# Mutating a nanobody against a Corynebacterium PH domain protein

The target was a bacterial Pleckstrin homology (PH) domain-containing protein from Corynebacterium, and the sequence used may represent one domain of it.

Target sequence: MAELKITEQRVTVELDWWEKVVARRSHLTVPRRAIQAVTLVDDACTAVGEGRRVSATRVRGLTYTGTITTEDGSRSSSFVACHGRGPGIVLELKDVTLDRIVISTAAAHRYAALLNPA

The site combined a hydrophobic helical surface with neighbouring strands and the target's N-terminus.

Starting nanobody sequence: QVQLQESGGGLVQPGGSLRLSCAASGFTLSTRIMGWFRQAPGKEREFVAASLSLLGATNYADSVKGRFTISTDNAKNTVYLQMNSLNSGDTAVYYCAAKSPGYPSGDSSEYYLYWGQGTQVTVSS

Predicted starting complex, target first:
């Protein structure tokens, strides 16, 4: 599964070896200030919703990994790395080329706490 | 019950080849990360290769890249390790392993839940 490396200035999505193959990239880094909202979800793959694959692999019930676009009146771009049924985190972004990041992670609550300090 | 059974180990001369097999039962192999590990006497168990065959993804330790090939026969629920250009550093007990569901990160042995009994590979002149 992908992991988040969170610093004061940056958030990096680090992909596992098989995710790198299907996403055709090694990692994804965004400025921490670009994150506008952080949402915990019970099923990360359900939270992805509908979209077109730009450079993504989808096997229903197993994985959805890579970059997709959604057609909702304006073009939006998401990076997704979700697997099976399980919890995850949704990051909504501003002022960068991606609008959203969705990942499966057992550490979703810990990441949300780090990204949304009281 | 998940079970893994390795076979195909033996004695081989340097430069030789050997193919290991691992028959899996109790789960569908193609949707699981399957791995090969090895342990030489007095050493820690080390990662050799892994595959997620449904997605066509493989990973190799640097010491075996270009010499070893992991593959699967999904109809037989079996994973293979083709070992070519063997040298004395390849002498070890080889273990087949299956990763936990949910695909925990990394290829450390601690992330593999199910293990076979091992098969001995000995490379000697």

Residues are numbered sequentially along each chain, without an antibody numbering scheme. All structures and mutational effects were computed, and none was measured experimentally.

In the starting model, the target's helical Trp17 lay against nanobody Ile33 from CDR1 and Ala50, Ala57 and Asn59 from CDR2, and it formed a hydrogen bond with Asp107 from CDR3. Its neighbour Trp18 was covered by nanobody Leu52, Leu55, Ala57 and Tyr103. Leu55 also reached target Val22 and Thr63, Ala57 met target Val21, and Tyr103 met target Leu62. Nanobody Ser105 and the backbone of Tyr103 were both hydrogen-bonded to the backbone of target Met1.

Each variant was built on the best design so far, called the working design, and compared with it.

## T58I+N59F+K99N

The combination T58I+N59F+K99N was predicted to be very harmful. In the starting nanobody, Asn59 had rested against target Trp17, Thr58 had only grazed that ring, and Lys99 in CDR3 had made no consistent contact. The variant could not be placed on the target with confidence. A phenyl ring at 59 may have crowded the tryptophan, but the three mutations could not be judged separately. The starting sequence remained the working design.

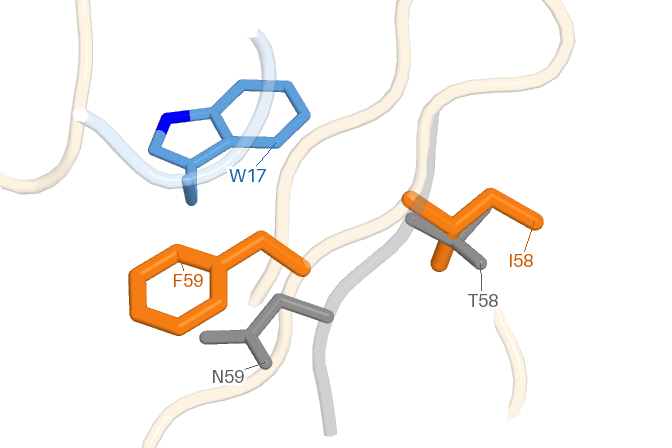
N59F and T58I are shown beside target Trp17, with old side chains in gray, new ones in orange and the target's residues in blue. Only one of the repeated predictions is pictured each time, with dashes for its possible hydrogen bonds; the text counts only contacts that most of the models share.

## A50M

On its own, A50M was also predicted to be very harmful. The methyl group of this CDR2 alanine had sat against target Trp17, and with methionine there was no reliable model of the complex. The small side chain probably left room for the indole, room that a longer one would take up however hydrophobic it was.

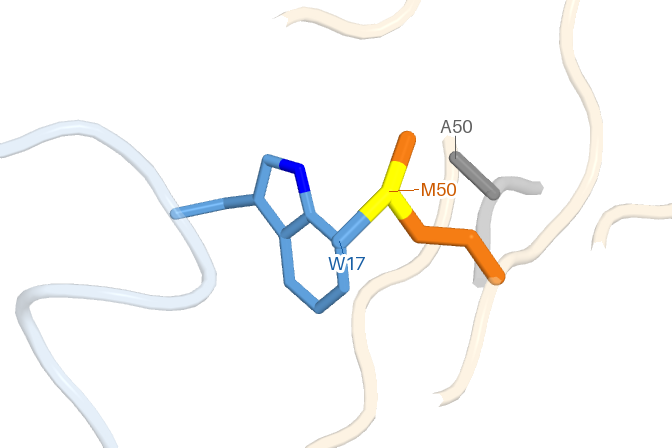
A50M is shown next to target Trp17.

## L55Y+G102S+Y103S

Together, L55Y+G102S+Y103S were predicted to be helpful, and this variant became the working design. In CDR2, Tyr55 kept the leucine's contacts with target Trp18, Val22 and Thr63 and extended to Val59 on a target strand. In CDR3, Ser102 lay against target Met1, which the glycine had only brushed. Ser103 gave up the tyrosine's packing against target Trp18 and Leu62 but retained the hydrogen bond to Met1, which ran between backbones and needed no ring.

Nearby, nanobody Pro101 settled against target Trp18 and His83, and Leu52 gained contact with target Trp17. A larger residue at 55 and a smaller one at 103 may have let the loops fit better around the helix, though no single mutation could be credited.

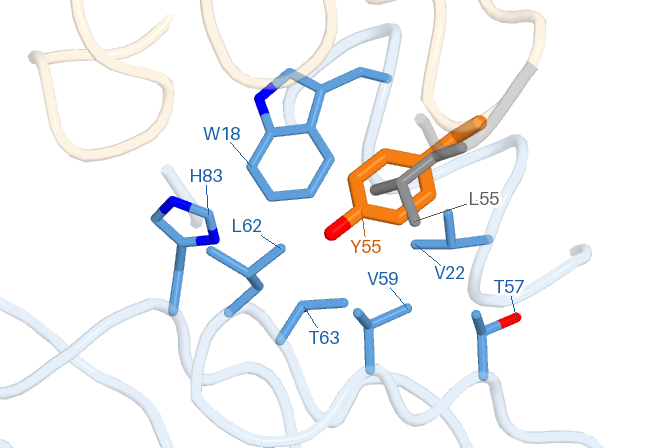
L55Y is shown among target Trp18, Val22, Thr57, Val59, Leu62, Thr63 and His83.

## L52Y+P101F+D107K

The prediction for L52Y+P101F+D107K was strongly harmful. All three nanobody positions had engaged the target's tryptophans: Leu52 touched both, Pro101 lay against Trp18 as well as target His83, and Asp107 was hydrogen-bonded to Trp17. No dependable pose emerged for the variant. Two added rings may have overfilled the space, and lysine could not have accepted a hydrogen bond from an indole NH as aspartate could.

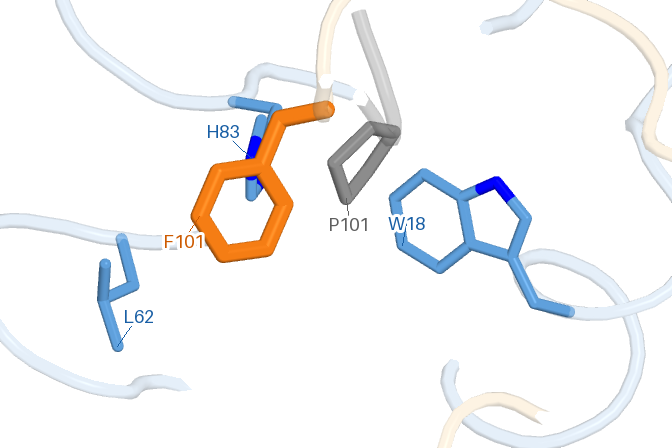
P101F is shown with target Trp18, Leu62 and His83, the variant being superimposed on the earlier design's pose.

## Y55F

Removing a hydroxyl with Y55F was predicted to be helpful, and the mutation was carried forward. Nanobody Phe55 held on to target Trp18, Val22, Val59 and Thr63 and added Thr57 and Leu62, so it bridged the helix and strands more fully. Nanobody Pro101 lost its contact with target His83. The largely nonpolar patch around position 55 probably suited a plain phenyl ring, which could settle in without the cost of burying a polar group.

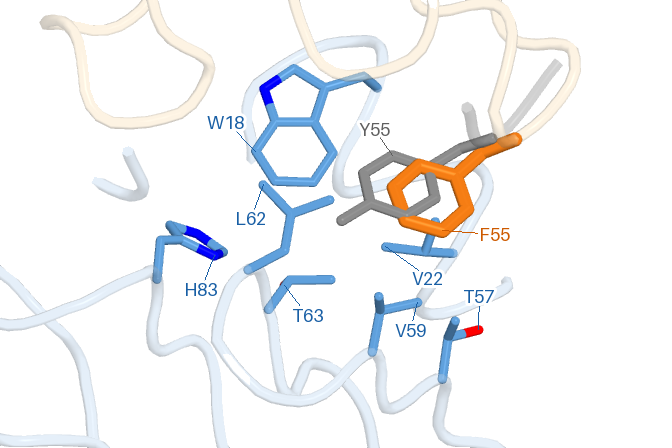
Y55F is shown among target Trp18, Val22, Thr57, Val59, Leu62, Thr63 and His83.

## F55L+S102G+P104G

F55L+S102G+P104G, which restored two starting residues and removed a CDR3 proline, was predicted to be very harmful. Leu55 reached only target Trp18 and Val22, losing the ring's strand contacts. Positions 102 and 104 were marginal contacts both before and after. However, the backbone hydrogen bond from nanobody Ser103 to target Met1 disappeared, as did the contacts of Leu52 with target Trp17 and Ser105 with target Glu3. The two glycines may have loosened CDR3, compounding the loss at 55.

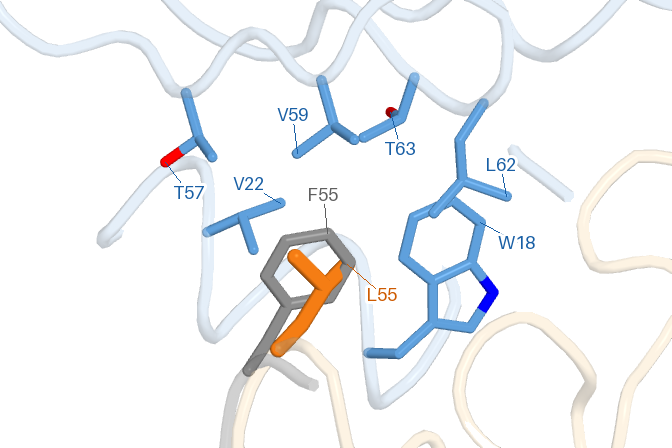
F55L is shown with target Trp18, Val22, Thr57, Val59, Leu62 and Thr63.

## F55I

The single mutation F55I was predicted to be harmful, so phenylalanine stayed. Like leucine, Ile55 touched Trp18 and Val22 on the target helix but missed Thr57, Val59, Leu62 and Thr63. Nanobody Pro101 picked up target Leu62, while Leu52 lost target Trp17 and Ser105 no longer lay against target Asp16. Hydrophobicity alone seemed insufficient at 55, where the length and flat face of a ring probably mattered.

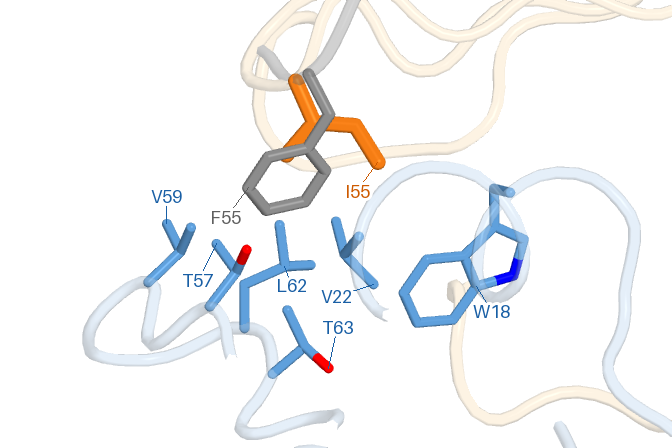
F55I is shown with target Trp18, Val22, Thr57, Val59, Leu62 and Thr63.

## L52E+T58S+P101I

A strongly harmful effect was predicted for L52E+T58S+P101I. Nanobody Leu52 had contacted target Trp17 and Trp18, Pro101 had contacted Trp18, and Thr58 had been at the fringe of Trp17. The variant had no trustworthy placement from which to read new contacts. Putting a carboxylate against the two indoles was a plausible cause, as was losing the proline's restraint on CDR3.

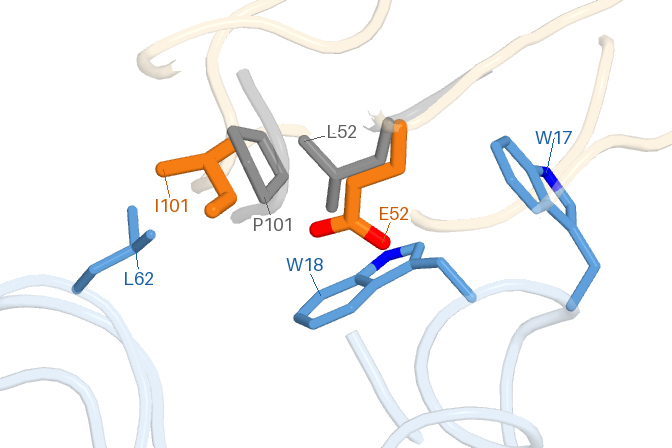
P101I and L52E are shown with target Trp17, Trp18 and Leu62, the variant being overlaid on the earlier design's pose.

## D107Y

D107Y was predicted to be harmful and was not kept. The CDR3 aspartate had both hydrogen-bonded to target Trp17 and packed against it, whereas the tyrosine scarcely reached it. Nanobody Ser105 and Gly106 also lost their hydrogen bonds to target Asp16. Ser105 exchanged packing against target Glu3 for a hydrogen bond, and Pro101 gained target Leu62, but these did not compensate. The short carboxylate probably both secured the indole and held this stretch of loop in position.

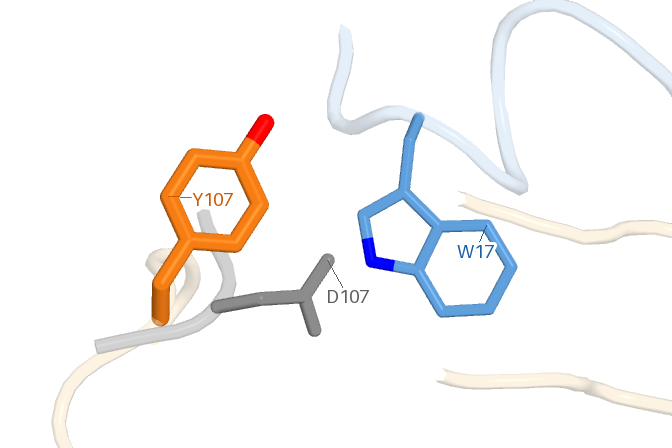
D107Y is shown beside target Trp17.

## S102Y+S103Y+D107Y

Placing three tyrosines in CDR3, S102Y+S103Y+D107Y, was predicted to be very harmful. Tyr102 only skimmed target Gly61 and Gly84, where the serine had skimmed Met1 and His83. Neither Tyr103 nor Tyr107 made a lasting contact, so their predecessors' hydrogen bonds to target Met1 and Trp17 were gone. Nanobody Pro104 came against Met1, while Ser105 lost target Glu3.

The damage exceeded that of D107Y alone. Tyrosine at 103 had supported the backbone bond in the starting design, so the combined bulk may have been what displaced the loop.

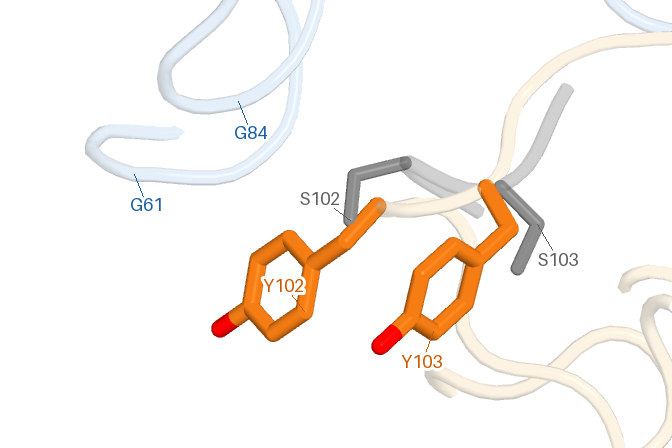
S102Y and S103Y are shown with target Gly61 and Gly84, the earlier binder being overlaid on the variant's pose.

## A50W+P101F+S102W

The variant A50W+P101F+S102W was likewise predicted to be very harmful. Large rings replaced nanobody Ala50 against target Trp17, Pro101 against target Trp18, and Ser102 at the edge of target Met1 and His83. The complex could no longer be modelled with confidence. Given the result of A50M, tryptophan at 50 might have been enough to cause this, although the CDR3 mutations could have contributed.

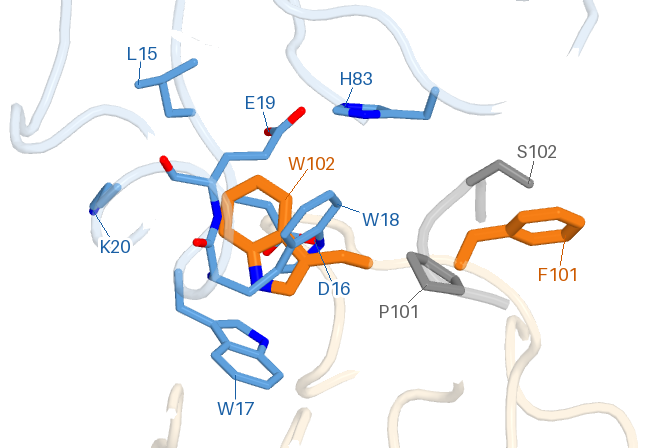
P101F and S102W are shown with target Leu15 through Lys20 and His83, the variant being superimposed on the earlier design's pose.

## A57Y

By itself, A57Y was predicted to be severely harmful. This CDR2 alanine had nestled against Trp17, Trp18 and Val21 of the target helix, and the tyrosine variant found no convincing pose. A space that fitted a methyl group was probably too tight for a phenol ring.

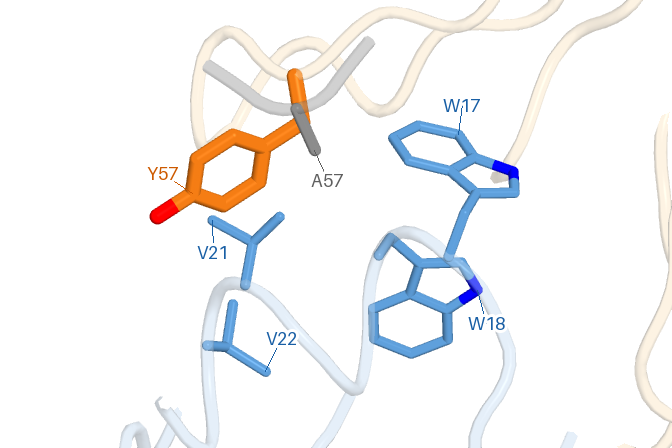
A57Y is shown with target Trp17, Trp18, Val21 and Val22.

## S102A

A helpful effect was predicted for S102A, which joined the working design. The CDR3 serine had made only glancing contact with target Met1 and His83, whereas alanine packed against His83. Without a hydroxyl to keep solvated, the small side chain may have sat more easily against the imidazole.

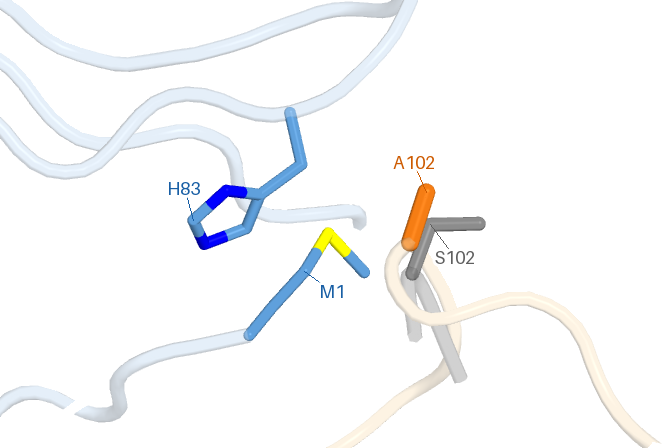
S102A is shown with target Met1 and His83.

## A57V+P101R+L113D

In combination, A57V+P101R+L113D were predicted to be very harmful. Val57 kept the alanine's contacts with target Trp17, Trp18 and Val21. Arg101, however, only brushed target Met1 and Leu62, where proline had packed against Trp18 and Leu62. Position 113 in CDR3 had no stable target contact with either side chain.

Elsewhere, nanobody Leu52, Phe55 and Ala102 lost target Trp17, Leu62 and His83, respectively. Replacing a compact proline with a long, charged residue on a nonpolar surface was a likely cause, but extra bulk at 57 or an indirect effect from 113 could not be excluded.

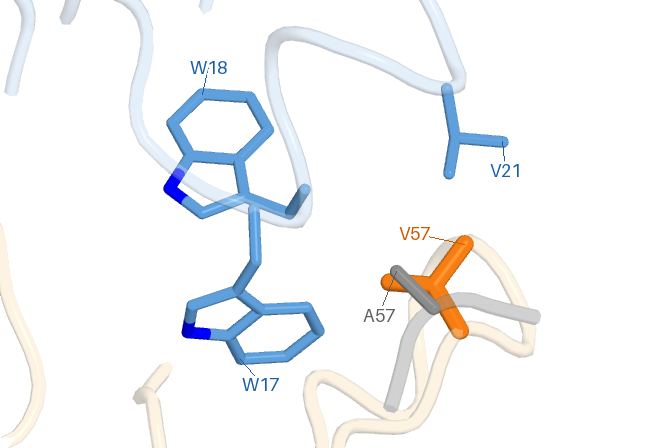
A57V is shown with target Trp17, Trp18 and Val21.

## N59L

N59L was predicted to be very harmful, despite the similar size of the two side chains. The nanobody adopted a different pose, with Leu59 in CDR2 against target Leu62 instead of Trp17. The polar amide may have helped to specify the original orientation, although the contacts did not reveal how.

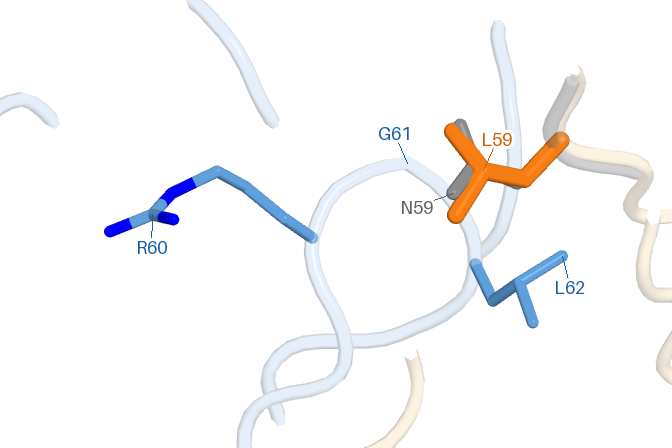
N59L is shown with target Arg60, Gly61 and Leu62, the earlier binder being overlaid on the variant's pose.

## The final design

The best design overall carried L55F+G102A+Y103S relative to the start. It was predicted to be far better than the starting nanobody, and its interface was modelled with confidence.

Final nanobody sequence: QVQLQESGGGLVQPGGSLRLSCAASGFTLSTRIMGWFRQAPGKEREFVAASLSLFGATNYADSVKGRFTISTDNAKNTVYLQMNSLNSGDTAVYYCAAKSPASPSGDSSEYYLYWGQGTQVTVSS

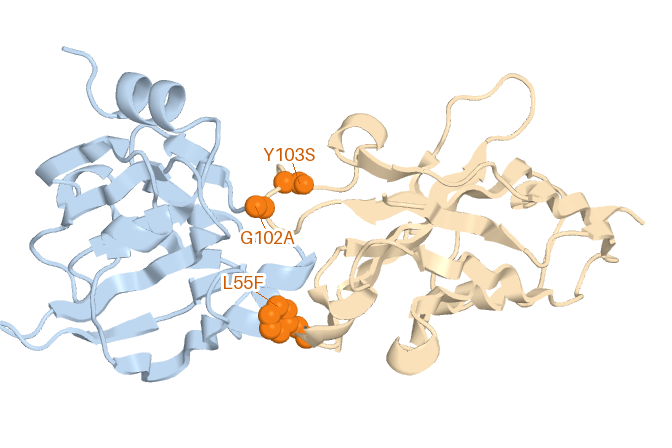
The whole final complex is shown with the target in pale blue, the nanobody in pale orange and the side chains that differ from the start as orange spheres.

## What the predictions favored

The predictions favored a close fit around target Trp17 and Trp18, supplied by nanobody Ile33, Ala50, Leu52, Ala57, Asn59 and Pro101. Small side chains suited positions 50 and 57, and asparagine was preferred to leucine at 59. Nonpolar Leu52 and compact Pro101 also appeared worth keeping, although they were only ever changed alongside other residues. At 55, phenylalanine linked the target's helix to its strands and did better than either tyrosine or isoleucine.

In CDR3, the favored arrangement had alanine at 102 against target His83, a backbone hydrogen bond from Ser103 to target Met1, another from the Gly106 backbone to target Asp16, and aspartate at 107 bonded to target Trp17. The predictions argued against added bulk at 50 or 57, an aliphatic residue at 55 and loss of the aspartate at 107. With less certainty, they also disfavored charges at 52 or 101 and the introduction of several glycines or large rings into CDR3 at once.